Engineering a minibinder against a BclA C-terminal domain

The surface covered by this binder is a face of beta strands on a BclA C-terminal domain-containing protein from Eubacteriales. It mixes small polar side chains with hydrophobic and charged ones, and the 70-residue minibinder lays its own strands across it. All structures and effects on binding described here are computed estimates, untested by experiment.

Target sequence: MPLVLRARPARLVQLALLVLLALPELPERKAPPGRLARLVLPALLAQLVPPEPQAHATNVGSQTLATTGDDASFDTNQVEEGTAITHTTSTATFTLGETGIYRVSYSVVATNTSSTGTVGVELENNSTPVPGSESQATISTTNDLATLAASVLVNVTGTATITLTSTENNVTLTEAGIVIQKLN

Starting binder: MKIEIANTHVIPLVDIDGKELLTGMFNLKVDGTMDYLVLVDINLADYPDKTDEELEKIIRKKMVEEAKKQ

Each mutant is compared with the baseline, the best design so far. The first, I16W, alters a binder loop where isoleucine rests against the target's Ile101 and Leu153. In the prediction, I16W appears highly detrimental to binding. No reliable bound arrangement emerges, perhaps because the indole is too large for this hydrophobic patch.

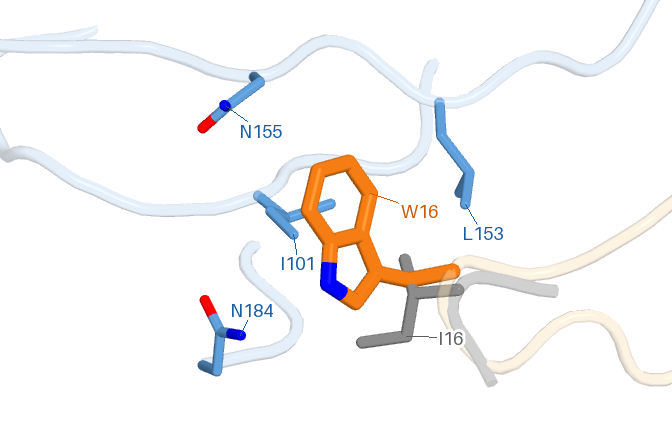
I16W overlaid on the baseline pose near target Ile101 and Leu153, with the old side chain gray, the new one orange and target residues blue. The close-ups each come from a single predicted structure, whose polar contacts are dashed; the text goes by what most predictions agree on, which may be fewer bonds.

L13F lies in the binder's second strand, where leucine touches the target's Arg103 and Val152. After L13F, the predicted affinity is higher. Phenylalanine keeps those partners and adds Ser151 and Leu153, while binder Ile11 trades target Ala149 for Ser151. The flat ring probably covers this surface more fully. This mutant becomes the baseline.

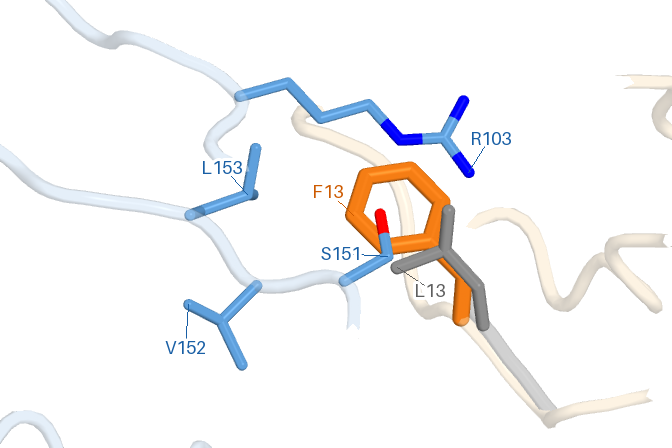
L13F beside target Arg103, Ser151, Val152 and Leu153.

D41E lengthens an acid in the binder's fourth strand that forms a salt bridge with target Arg103. Seemingly, the mutant's modeled affinity is far lower than the baseline's. Glutamate still makes the bridge, so the contacts do not explain the loss, although the extra methylene may fit less comfortably.

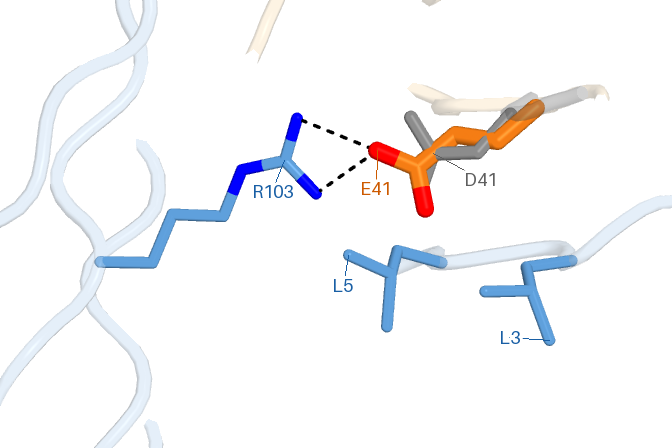
D41E with target Arg103, Leu3 and Leu5.

F13W enlarges the ring lying on the target's Arg103, Ser151, Val152 and Leu153. With F13W in place, predicted binding falls sharply. Tryptophan retains only Arg103 and Leu153. Binder Ile11, Ile16 and Leu39 also lose contacts, and new ones elsewhere apparently fail to compensate. The site seems to suit a ring larger than leucine but smaller than indole.

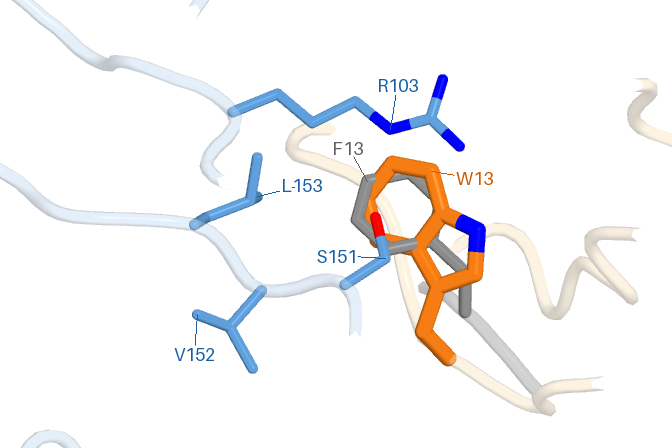
F13W among target Arg103, Ser151, Val152 and Leu153.

V14P replaces a second-strand valine that only grazes target Leu153. As a result of V14P, computed affinity decreases greatly. Proline grazes the same residue, so the cause may lie within the binder: proline lacks a backbone amide hydrogen and tends to disrupt strands.

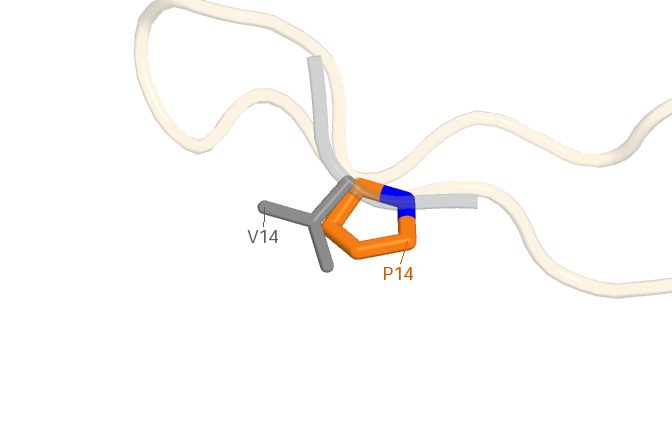
V14P, with no target residue near enough to be drawn.

H9N changes a second-strand histidine that hydrogen-bonds to target Thr147 and lies against both it and Ala149. In the model, H9N appears beneficial to binding. Asparagine keeps the packing but hydrogen-bonds to Ser107 instead, and the binder shifts. Binder Asn7 gains target Val109, Ile11 regains Ala149, and Met25 exchanges Tyr106 for Ser151. A compact amide may settle more easily among these small side chains. H9N joins L13F in the baseline.

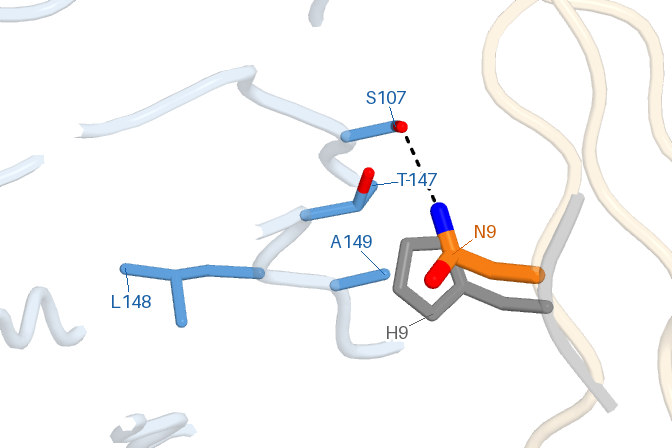
H9N near target Ser107, Thr147 and Ala149.

K69H affects a lysine in the binder's helix that now only brushes target Arg11. After K69H, the expected affinity is about the same. The pose moves and histidine finds no lasting partner, suggesting that this position contributes little. The baseline keeps lysine.

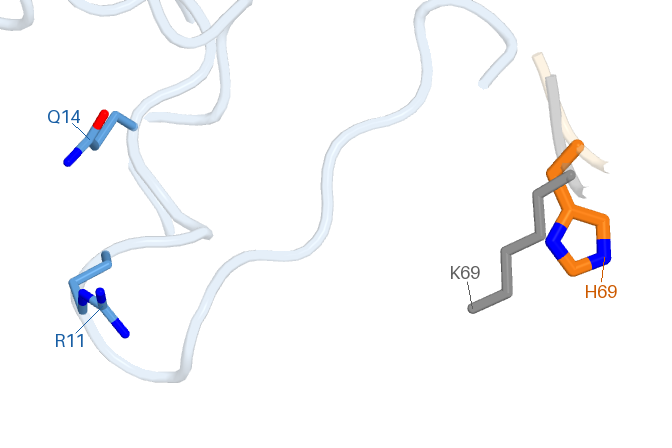
K69H with target Arg11 and Gln14.

M25N replaces a methionine in the binder's third strand that lies over target Ser105 and Ser151. The mutant's predicted affinity is, seemingly, much lower than that of the baseline. Its placement on the target is uncertain. Although serines are polar, covering them may call for methionine's long, flexible, nonpolar chain.

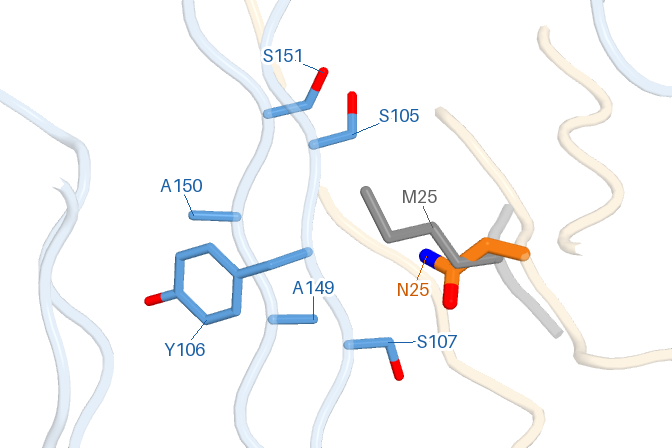
M25N overlaid on the baseline pose near target Ser105 and Ser151.

D15V removes a charge from the second strand, where aspartate makes only glancing contact with target Leu153 and Leu183. With D15V in place, modeled binding falls steeply. No dependable complex is obtained. Such faint contacts cannot explain this, but aspartate may help shape the adjoining binder loop.

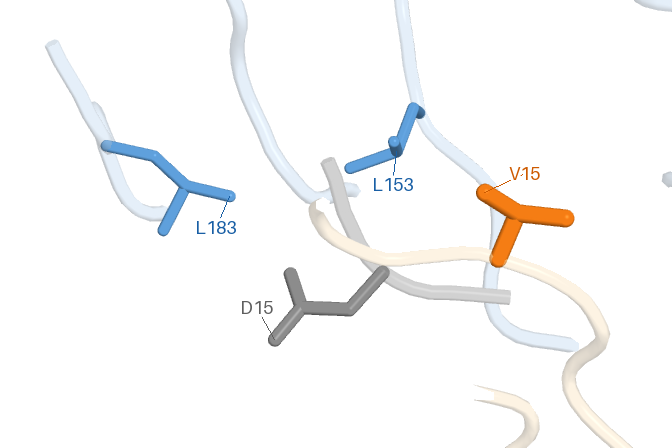
D15V overlaid on the baseline pose beside target Leu153 and Leu183.

F13W is next made in the baseline containing Asn9, where phenylalanine still covers target Arg103 and Ser151 through Leu153. As a result of the replacement, predicted affinity decreases markedly. This time the binder has no convincing pose, again consistent with a size limit at position 13.

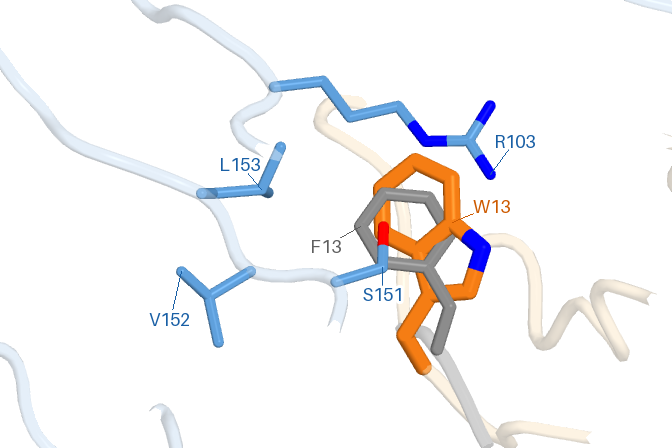
F13W in the Asn9 background, with target Arg103, Ser151, Val152 and Leu153.

D35K reverses a charge in the fourth strand. The aspartate touches target Val60 and forms a backbone hydrogen bond to Gln78; in the starting design it also lay near the target's acidic Glu175. By computation, D35K appears beneficial to binding. Lysine preserves the backbone bond and gives up Val60, while binder Met34 gains Thr58 and Val60. Binder Ile11 and Leu37 lose target Ala149 and Ile178, respectively. Reduced charge repulsion or better seating of Met34 could account for the gain, though lysine forms no salt bridge. D35K is carried forward.

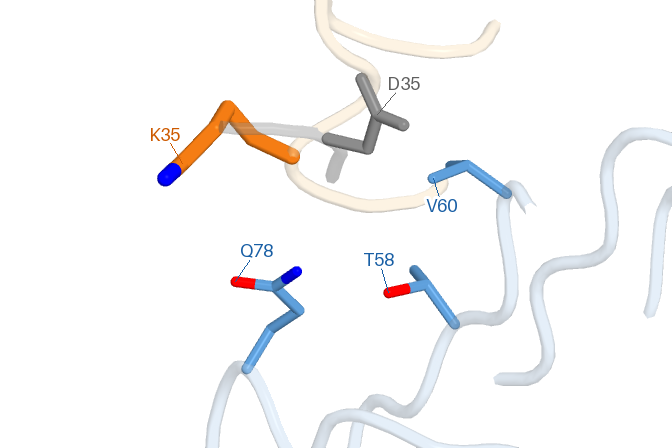
D35K beside target Thr58, Val60 and Gln78.

I42W replaces a fourth-strand isoleucine with no persistent target contact. After I42W, the computed affinity is far lower. Tryptophan finds no steady partner either, but the binder moves, separating its Met34 from target Val60 and breaking the backbone bond from its Lys35 to Gln78. The added bulk may disturb the binder's own packing.

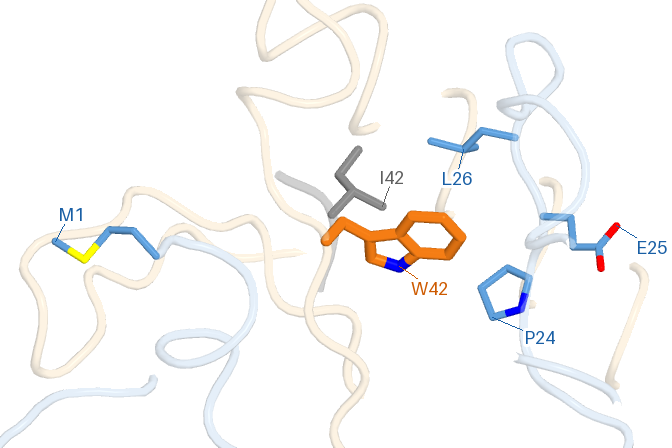
I42W with target Met1, Pro24, Glu25 and Leu26.

K29S shortens a third-strand lysine that forms a salt bridge with target Glu175. Compared with the baseline, this mutant seemingly has a lower predicted affinity. Serine makes no lasting contact, presumably lacking both the reach and the charge to engage the glutamate.

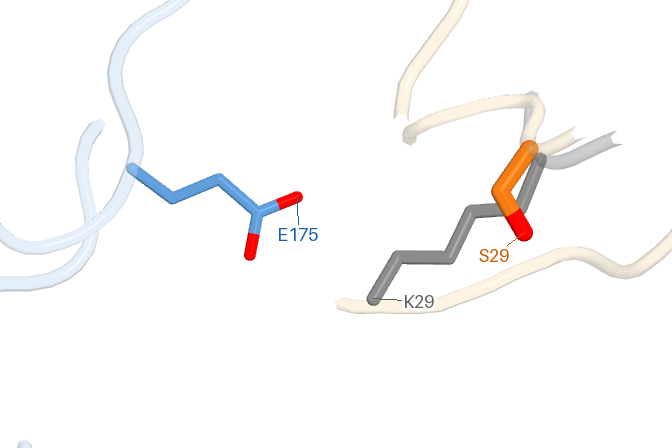
K29S and target Glu175.

T23W replaces a third-strand threonine that hydrogen-bonds to target Arg103. With T23W in place, expected binding falls a long way. The model cannot place this mutant with confidence. Tryptophan removes the hydroxyl and probably crowds an arginine already attended by binder Phe13 and Asp41.

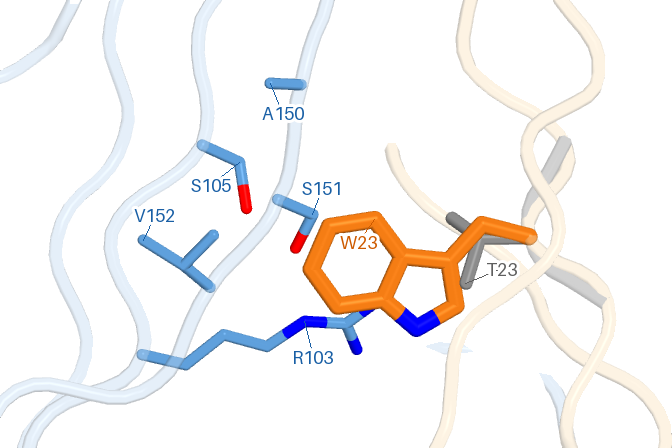
T23W overlaid on the baseline pose near target Arg103, Ser105 and Ser151.

D15V is now made in the baseline containing Lys35, again replacing the aspartate at the fringe of target Leu153 and Leu183. As a result, modeled affinity decreases greatly. Here the binder adopts a shifted pose, with valine just brushing Leu153. Binder Ile16 moves from target Ile101 to Arg103, Leu55 meets Arg6, and Lys35 loses its backbone bond to Gln78. Both D15V mutants fit the idea that aspartate helps position the loop carrying Ile16.

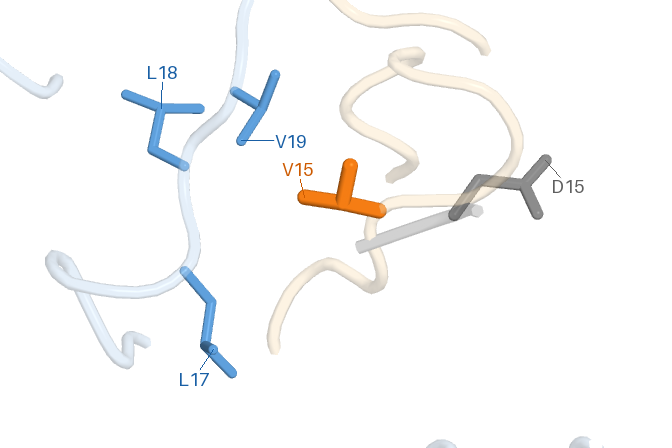
D15V, with the earlier binder overlaid on the new pose and target Leu17, Leu18 and Val19 drawn.

L37F enlarges a fourth-strand leucine seated on target Tyr106, Ser107, Gly177 and Val179. In the prediction, L37F appears strongly detrimental to binding. Phenylalanine keeps these partners, adds His56, Ser105 and Ile178, and forms a backbone hydrogen bond to His56, but binder Asn7 loses its hydrogen bond to target Glu175. That loss or strain from the larger ring may be responsible; a wider footprint need not mean a better fit.

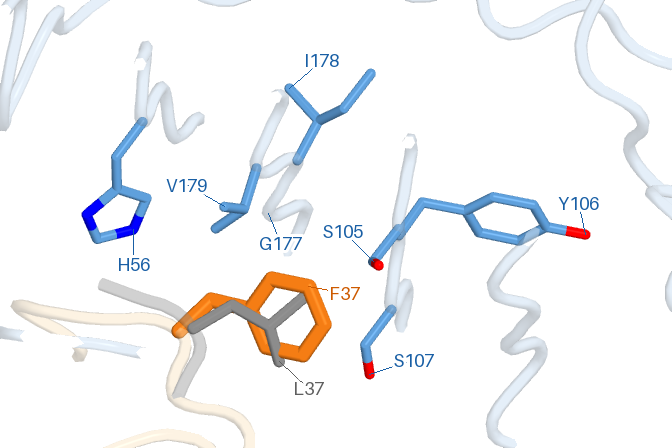
L37F among target His56, Ser105, Tyr106, Ser107, Gly177, Ile178 and Val179.

The best design overall combines L13F, H9N and D35K. It is predicted to bind far better than the starting design, and its interface is modeled with confidence.

Final binder: MKIEIANTNVIPFVDIDGKELLTGMFNLKVDGTMKYLVLVDINLADYPDKTDEELEKIIRKKMVEEAKKQ

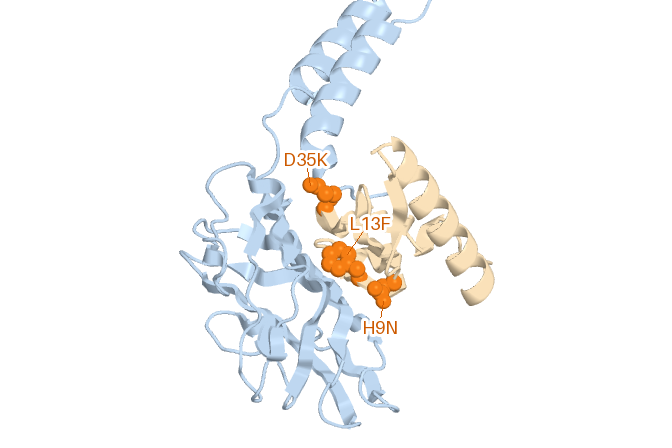
The final complex, with the target pale blue, the binder pale orange and side chains that differ from the start as orange spheres.

For this target, the predictions favor nonpolar side chains of closely matched size. The binder does best with phenylalanine at 13 over target Arg103 and Ser151 through Leu153, isoleucine at 16 against Ile101 and Leu153, methionine at 25 over Ser105 and Ser151, and leucine at 37 near Tyr106 and Val179. Binder Ile11, Met34, Tyr36 and Leu39 extend this packing, though no alternatives were tried there.

Among polar groups, the models favor binder Thr23 and the short acid Asp41 at target Arg103, binder Asn9 at target Ser107, and binder Lys29 at target Glu175, which also hydrogen-bonds to binder Asn7. Lysine is preferred to aspartate at binder position 35, with its backbone bond to target Gln78 intact.

The predictions argue against tryptophan at binder positions 13, 16, 23 and 42, phenylalanine at 37, glutamate at 41, and short polar residues at 25 and 29. They also favor keeping the binder's Val14, Asp15 and Ile42, which hardly meet the target but may hold the binding surface in shape.